The target is a DUF3244 domain-containing protein from Alistipes sp.

Target sequence: MKKLFLFIVVLFLGNAYAQNGQVMHEIVMKHGLNPSFTRPIKPRSVKPVEAYINYDFEEIEVNFNDDLEKVVVVIQDQTGQEVCSYCCDTNSEPVVSLPLPISEGAYTLRVMGETYEGEGVFDL

Starting minibinder sequence: SAALEREIERIRALYALIREPLENGQFQGRKRRGAPPNAGFTVEDLDRIMDYVIRRRIAAAQQ

The two are predicted to dock like this:
């Protein structure tokens, strides 16, 4: 009985470490304004922009699943102040990485362009 | 509305922060390792995008 109890405790500890060791966390991107006001493109994806926190590399990875043309990508803190930004052509750079903010707090990832506007919130 | 005016002001502040480094060739952010140099984003692209984004906010507030 004591050996079985120790085995069960080890399994629970392993599960706790696995949950805390999550490598990627999705930042759910939501359209900021009515999509009918952006310049229309042929939609190819349900999620034109998918974003993730990569905790191992301390980066935010932004994937463009459609050619959104040229966009501005920005991370803002909870006061709305810019933490970092990147400007790119999504056709030539379908995956971009931004440095993860150092400080704890709430942040907004924002993507702005003529064909797409969206934002997602995340906490560190 | 007052909320819209604050949002436009924040976007203009962001625009000013990005524009000077971009114009001066000072790079911000980090590219994926091994990616070729990106020659395809100009100050004119930034100006066009930010003008579009601001005009859309004005239009949306009139809805």
């Amino acid at each position: 009985m004591k050996k079985l109890f120790l085995f069960i405790v080890v399994l629970f500890l392993g599960n706790a470490y696995a949950q805390n060791g999550q490598v990627m966390h999705e930042i759910v991107m939501k359209h900021g304004l009515n999509p009918s006001f952006t310049r229309p493109i042929k939609p190819r994806s349900v999620k034109p922009v998918e974003a993730y926190i990569n905790y191992d590399f301390e980066e935010i990875e932004v994937n463009f699943n459609d050619d959104l043309e040229k966009v501005v990508v920005v991370i803002q803190d909870q006061t709305g102040q810019e933490v970092c930004s990147y400007c790119c052509d999504t056709n030539s750079e379908p995956v971009v990485s931004l440095p993860l903010p150092i400080s704890e707090g709430a942040y907004t990832l924002r993507v702005m362009g003529e064909t797409y506007e969206g934002e997602g919130v995340f906490d560190l | 509305s007052a909320a819209l005016e604050r949002e436009i002001e924040r976007i203009r502040a962001l625009y000013a922060l990005i524009r000077e480094p971009l114009e001066n060739g000072q790079f911000q952010g980090r590219k994926r390792r091994g990616a070729p140099p990106n020659a395809g984003f100009t100050v004119e692209d930034l100006d066009r995008i930010m003008d579009y984004v601001i005009r859309r906010r004005i239009a949306a507030a009139q809805q």

All structures here were computed rather than measured, so every effect on binding should be read as a prediction.

## Step 1: F41M

F41M, in a binder loop, was disfavored by the calculation. The phenylalanine had rested against target K70, C87 and C88, whereas methionine kept K70 and C87 but no longer reached C88. Binder F27 and M50 also lost their packing, although helix 2 picked up hydrogen bonds. A broad ring probably covers this patch better than a flexible chain. The starting design remained the baseline.

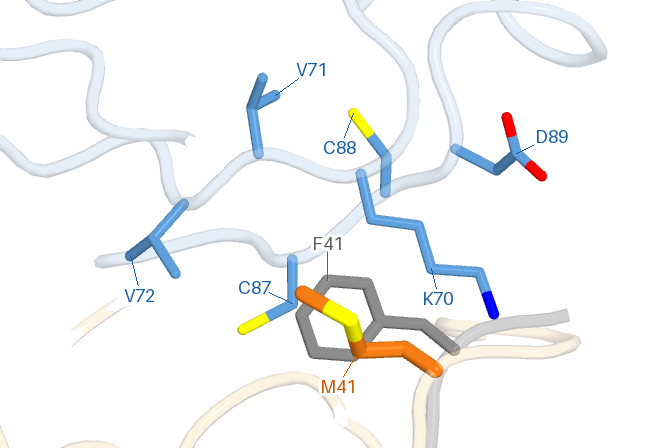
F41M, with the old side chain in gray, the new one in orange and target residues, including K70, C87 and C88, in blue. In every panel, a dashed line is a polar contact in that particular model; some don't hold up in repeat predictions, and the text doesn't count them.

## Step 2: L17F+N38L

L17F+N38L was predicted to destabilize the complex and was dropped. In helix 1, F17 kept the contact with target E82 and added C84. Binder loop residue 38, which had only grazed the target, now packed against its C88. Both mutations added packing, so the contacts do not explain the loss, and neither can be blamed alone.

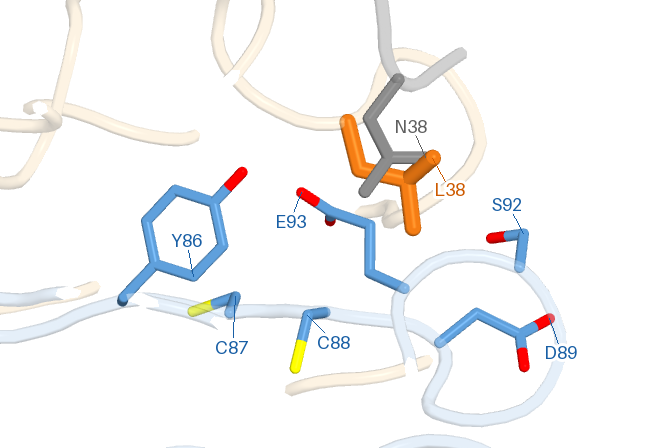
N38L beside target Y86, C87, C88 and E93.

## Step 3: K31S+Y52A

The calculation favored K31S+Y52A, which became the baseline. On the binder's strand, residue 31 moved from target Y86 to E93. In helix 2, A52 still touched target E114 but gave up the tyrosine's hydrogen bond to the backbone of target R39. Meanwhile, binder R32 gained a main-chain hydrogen bond with target V95. Smaller side chains may have let the two strands settle together, though the mutations were not tested separately.

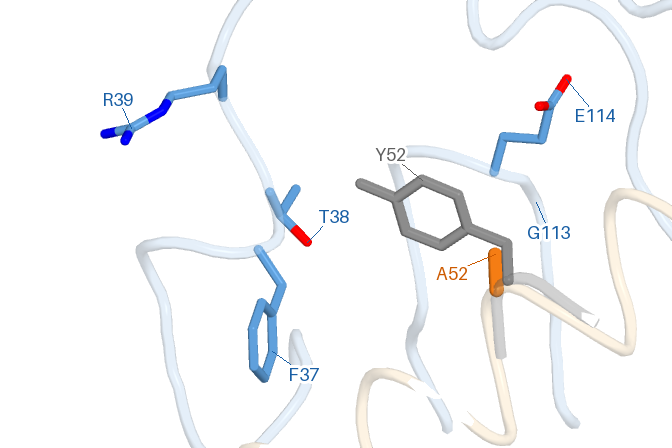
Y52A with target T38, R39, G113 and E114.

## Step 4: S31F+D45Y

S31F+D45Y was strongly disfavored and was discarded. In the baseline, binder S31 lay against target E93, and D45 in helix 2 formed a salt bridge with target K70. The variant could not be placed reliably on the target, leaving no new contacts to interpret. One or both aromatic rings may have been too bulky for the fit.

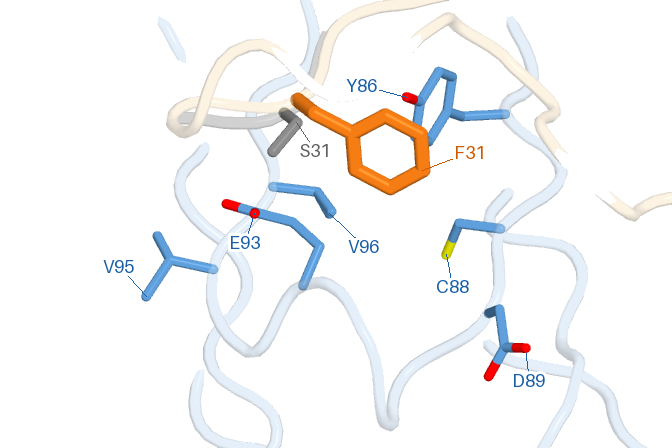
S31F among target Y86, C88, E93 and V95.

## Step 5: N38G

N38G left the predicted stability about the same and was not kept. In this baseline, the loop asparagine packed against target C87 and hydrogen-bonded to its backbone. Glycine instead used its own backbone to bond to target E93, so one polar contact may have made up for the other.

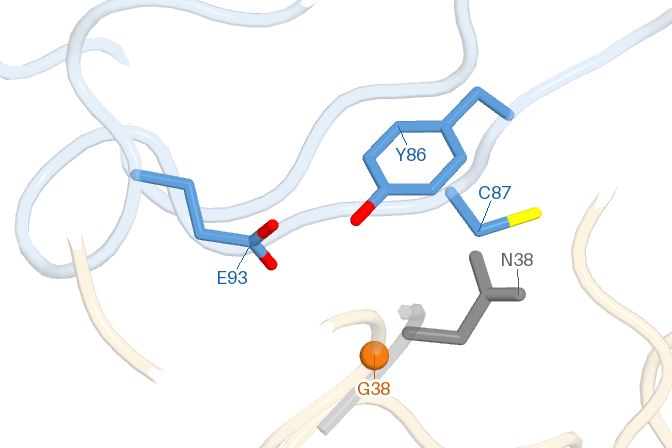
N38G near target Y86, C87 and E93.

## Step 6: R56Q+R57A

The calculation was indifferent to R56Q+R57A in helix 2, and the baseline stood. Both arginines lost salt bridges with target E117. Q56 also exchanged hydrogen bonds to the backbone of target G113 and E114 for packing against target P35, while A57 made no lasting contact. Removing R57 relieved a close approach to the positively charged target R110, which may have offset these losses, as may new packing from helix 1.

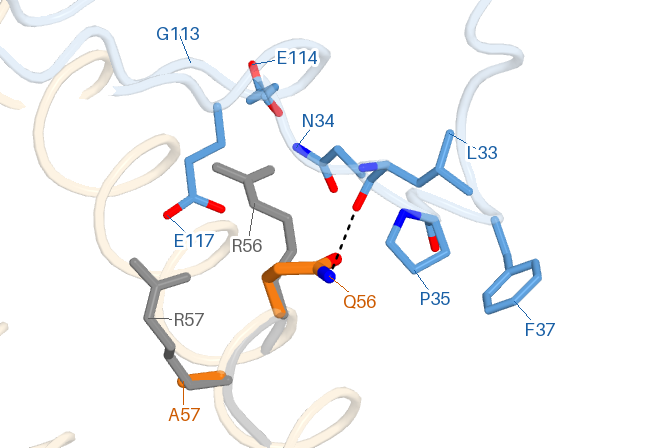
R56Q+R57A with target P35, G113, E114 and E117.

## Step 7: S31H+R56Y

S31H+R56Y was predicted to destabilize the complex and was set aside. H31 lay against target Y86 and S97 instead of E93. Y56 abandoned the arginine's polar contacts with target G113, E114 and E117 for target L33, S36 and F37. The main-chain bond between binder R32 and target V95 also disappeared. That fits the idea that a larger residue at 31 disturbs strand pairing, although Y56 could share the blame.

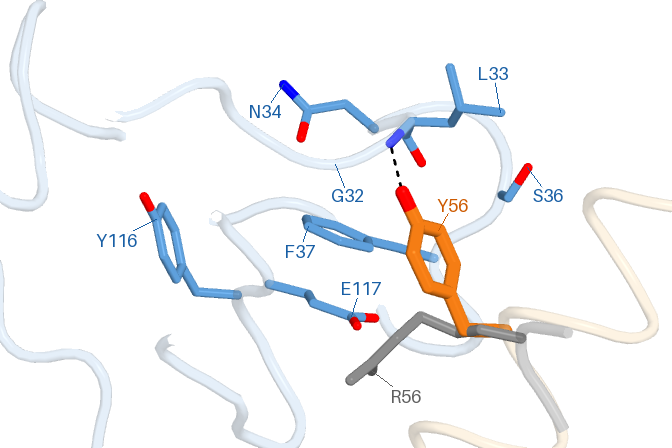
R56Y with target L33, S36, F37 and E117.

## Step 8: L17V+R48S

L17V+R48S was neither favored nor disfavored by the calculation, so it was not carried forward. V17 packed against target E82 as leucine had. In helix 2, S48 replaced the arginine's packing and salt bridge at target E114 with a hydrogen bond. Each shorter side chain kept its partner, which may be why little changed.

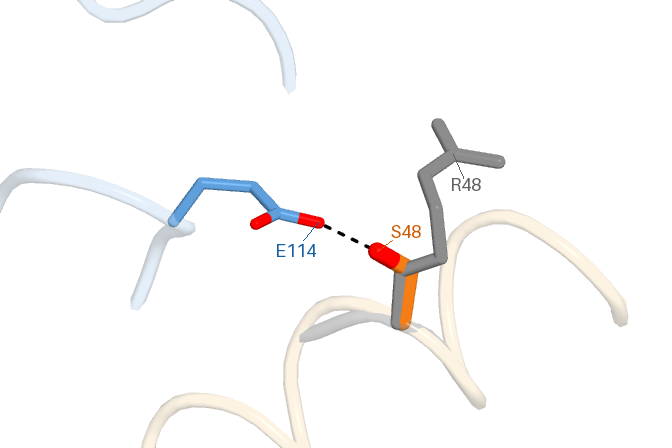
R48S next to target E114.

## Step 9: G29Q

G29Q had essentially no predicted effect, and the baseline was retained. The loop glycine had only brushed target S85, Y86, S97 and P99, and glutamine found no consistent partner. Elsewhere, binder R30 lost its salt bridge with target E59 while binder Y15 gained packing against target M112, among shifts that apparently balanced out.

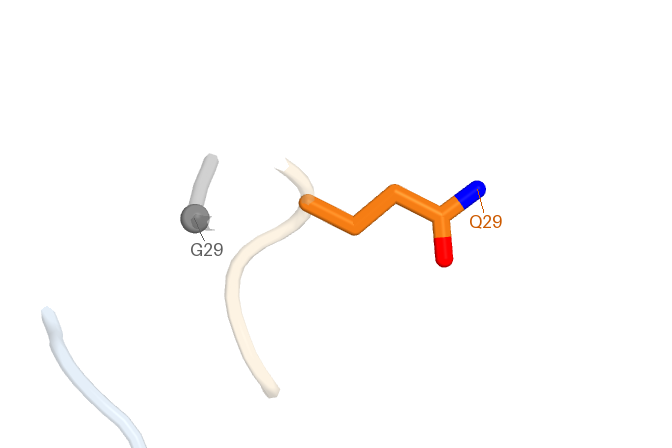
G29Q, with the old binder superimposed on the new pose and no target residue near enough to draw.

## Step 10: L17R

L17R, in helix 1, was predicted to stabilize the complex and joined the baseline. Leucine had packed against target E82, whereas arginine only skimmed target G80, Q81 and E82. The gains lay in its neighbors: binder L14, Y15 and I18 picked up target Q76, M112 and S85, respectively. A positive charge near E82 plausibly suits this surface and helps seat the helix, although this model showed no salt bridge there.

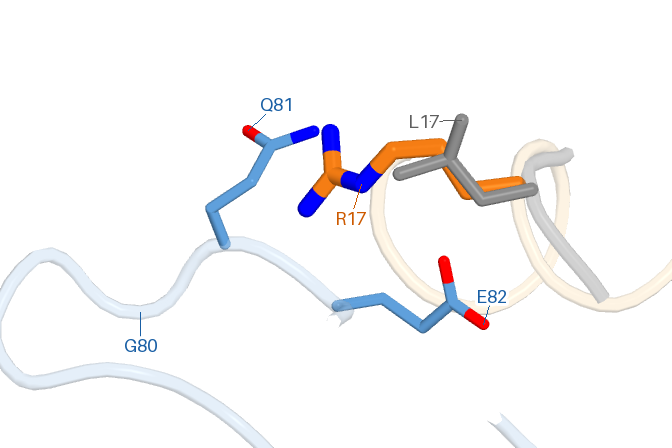
L17R alongside target G80, Q81 and E82.

## Step 11: Y15F

Y15F was neutral in the calculation and was not adopted. Either ring, projecting from helix 1, lay against target M112. The tyrosine hydroxyl therefore seems to add little, as expected for a contact between an aromatic ring and methionine.

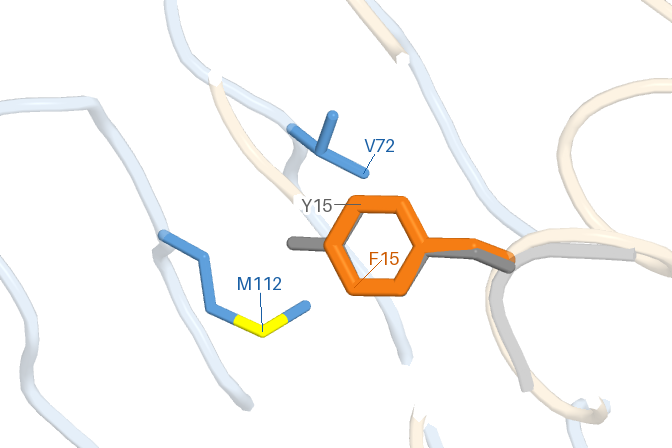
Y15F with target V72 and M112.

## Step 12: Q28M+G29K

The calculation disfavored Q28M+G29K, in the loop before the binder's strand, and the baseline held. Residue 28 shifted from target C84 to S85, Y86 and C87, while K29 hardly touched the target. Next door, binder R30 lost its salt bridge with target E59, and helix 1 lost some packing, although R17 gained a salt bridge with target E82. The loop may have rearranged unhelpfully, but similar losses were tolerated in step 9, so the contacts give no clear cause.

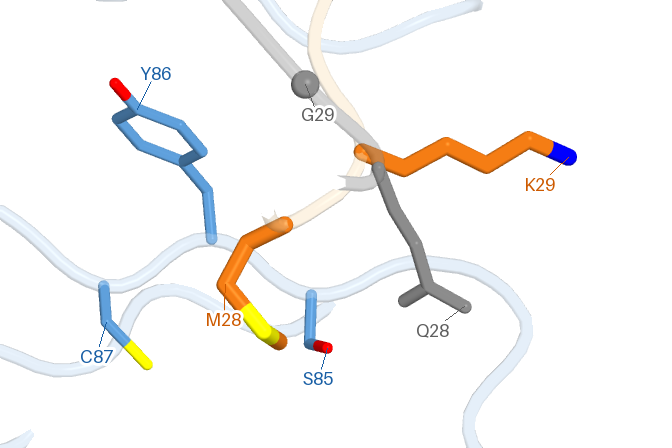
Q28M+G29K near target S85, Y86 and C87, with the old binder overlaid on the new pose.

## Step 13: Y15F+N38G

Combined as Y15F+N38G, two individually neutral mutations again left predicted stability unchanged, and neither was kept. F15 held on to target M112. G38 lost the backbone hydrogen bond to target E93 that asparagine made in this baseline, while binder F27 gained packing against target Y86. The asparagine again looked dispensable.

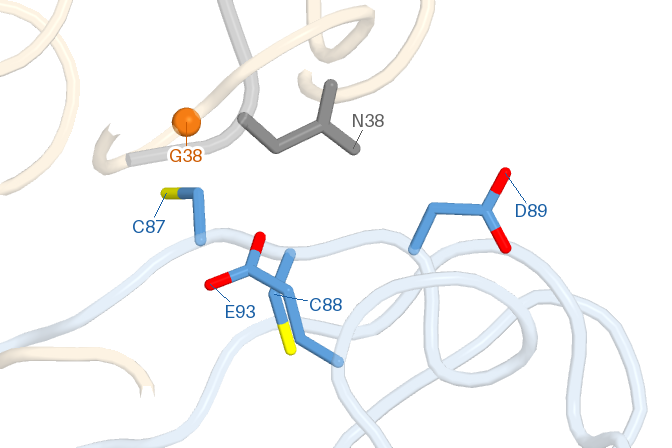
N38G with target C87, C88, D89 and E93.

## Step 14: R32E+R57K

R32E+R57K was predicted to destabilize the complex and was rejected. On the binder's strand, R32 had formed a salt bridge with target E61 and lain along target V95, V96 and S97. Glutamate kept the hydrogen bonds but packed less and put a negative charge beside target E59 and E61. K57 lost the salt bridge with target E117 while staying near target R110. Repulsion at the acidic patch is a likely cause, though it was not isolated from the change at 57.

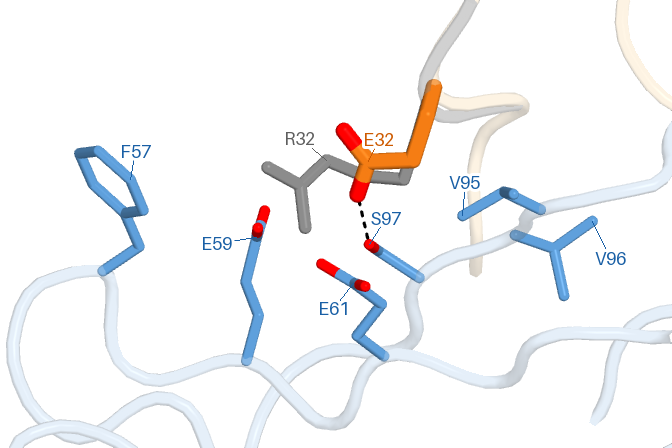
R32E among target E59, E61, V95 and S97.

## Step 15: N38E+R57F

N38E+R57F was favored by the calculation and became the baseline. Neither new residue made a persistent target contact. Residue 38 gave up its backbone bond to target E93, and residue 57 lost both its salt bridge with target E117 and its proximity to target R110.

The new contacts were indirect: binder R33 paired its backbone with target V95, and binder F27 and P36 packed against target Y86 and E93, respectively. Longer strand pairing and less charge repulsion may explain the gain. However, removing the same charge brought no net benefit in step 6, and neither mutation can take the credit alone.

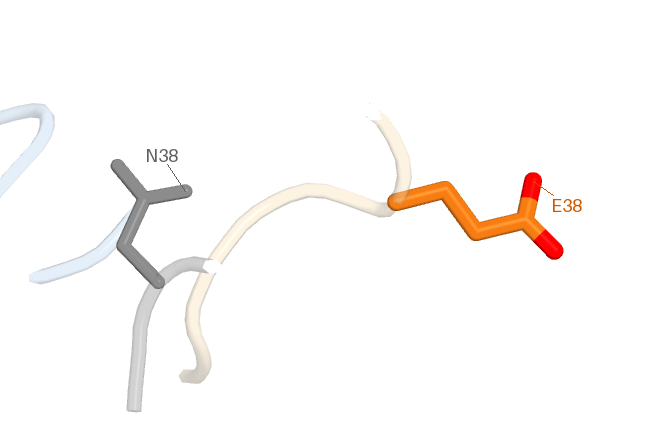
N38E, with the old binder laid over the new pose and no target residue close enough to show.

## Step 16: Q28P+R48S

The calculation disfavored Q28P+R48S, leaving the baseline intact. Proline kept the glutamine's contacts with target C84 and P99, and S48 again traded a salt bridge with target E114 for a hydrogen bond. Since R48S was tolerated alongside L17V, suspicion falls on proline restricting the loop backbone, but the contacts do not establish this.

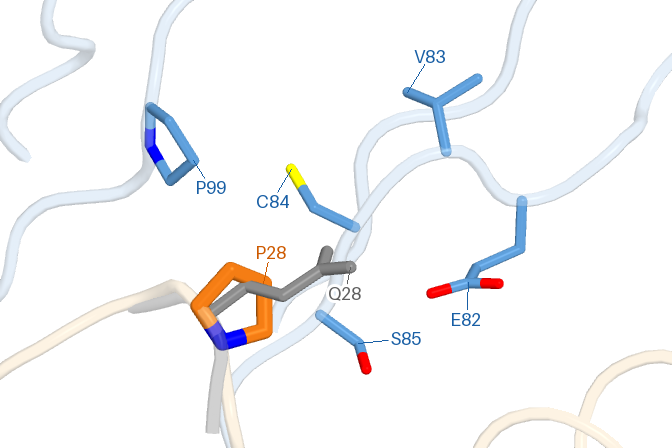
Q28P beside target V83, C84, S85 and P99.

## Step 17: D45I

D45I, in helix 2, made no appreciable difference to the prediction and was not retained. Isoleucine lost the salt bridge with target K70 but still packed against it. Contact with the lysine's long aliphatic stem may be enough here, which suggests that losing the charge alone did not cause the large penalty in step 4.

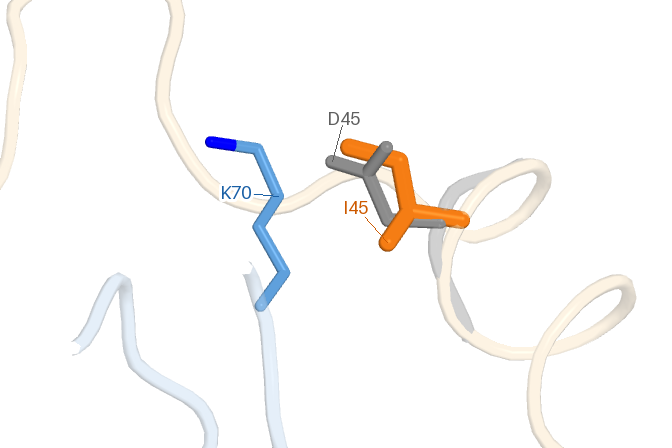
D45I against target K70.

## Step 18: P37Q+V53I

P37Q+V53I was predicted to destabilize the complex and was dropped. Binder loop residue 37 moved from target D89 to S92. In helix 2, I53 kept target M112 and added E117, but binder Y15 and I49 lost their contacts with target M112 and V72, respectively, as binder L14 moved onto M112. The extra methyl group may have crowded this patch, or the loop may have missed proline's rigidity.

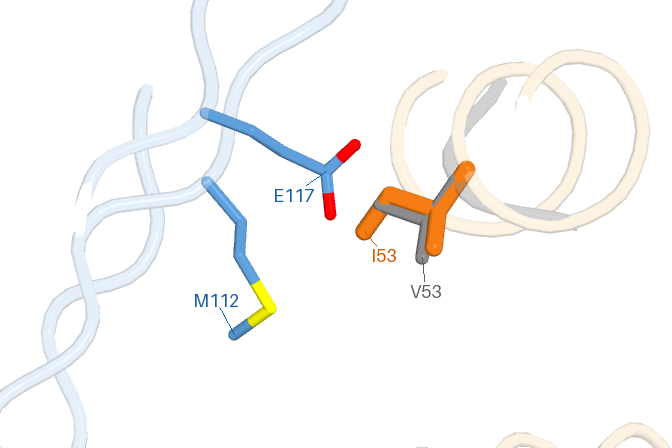
V53I with target M112 and E117.

## Step 19: R30N

R30N, on the binder's strand, was disfavored by the calculation, so arginine stayed. R30 had made a salt bridge with target E59 and a main-chain hydrogen bond with target S97, whereas asparagine merely packed against S97. Binder L14, I18 and S31 also lost contacts. The long, positive side chain probably helps hold this end of the strand in register.

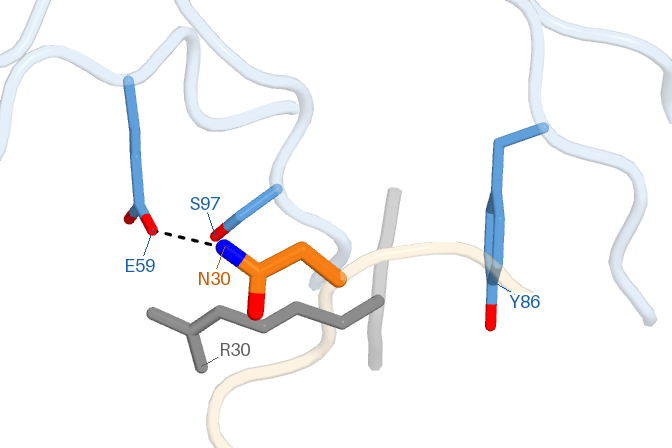
R30N near target E59, Y86 and S97.

## The final design

The best design was the baseline set in step 15, carrying L17R+K31S+N38E+Y52A+R57F. The calculation favored it strongly over the starting design, and its interface was modeled with confidence.

Final sequence: SAALEREIERIRALYARIREPLENGQFQGRSRRGAPPEAGFTVEDLDRIMDAVIRRFIAAAQQ

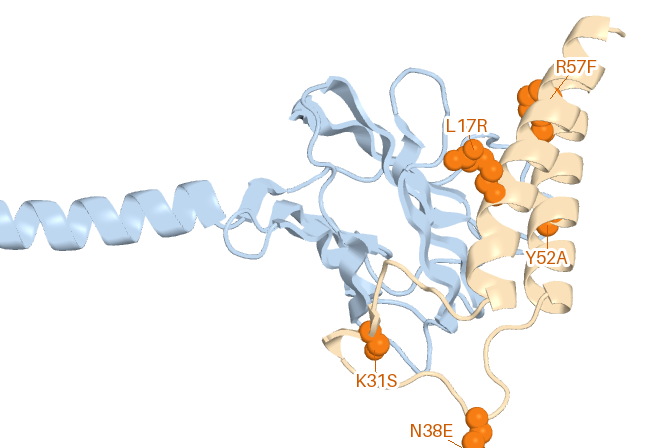
The whole final complex, with the target in pale blue, the binder in pale orange and side chains that differ from the start as orange spheres.

## What this target wants from a binder

The predictions favor a binder strand, residues 30 to 33, that pairs its backbone with target V95 and S97. Arginines at 30 and 32 suit the acidic target E59 and E61, with a small serine between them. In the binder's flanking loops, the preferred arrangement has F27 on target Y86, Q28 on C84 and P99, P37 on D89, and the ring of F41 across K70, C87 and C88.

On the helices, the predictions favor hydrophobic cover for target V72 and M112, supplied by binder I18, I49, V53 and an aromatic ring at 15. Arginine is preferred at 17, where it formed a salt bridge with target E82 in the final model. Binder D45, R48 and R56 bridged to target K70, E114 and E117, respectively, but each was replaced in some variant without a net predicted cost. Binder S31, E38, A52 and F57 were favored only as members of pairs.

The calculations argue against shortening binder R30 to asparagine or swapping F41 for methionine. Less certainly, because the mutations came in pairs, they also argue against a negative charge at 32, bulk at 31, and replacing Q28 or P37. Extra contacts at a mutated residue were a poor guide, since each favored step gained contacts mainly elsewhere in the binder.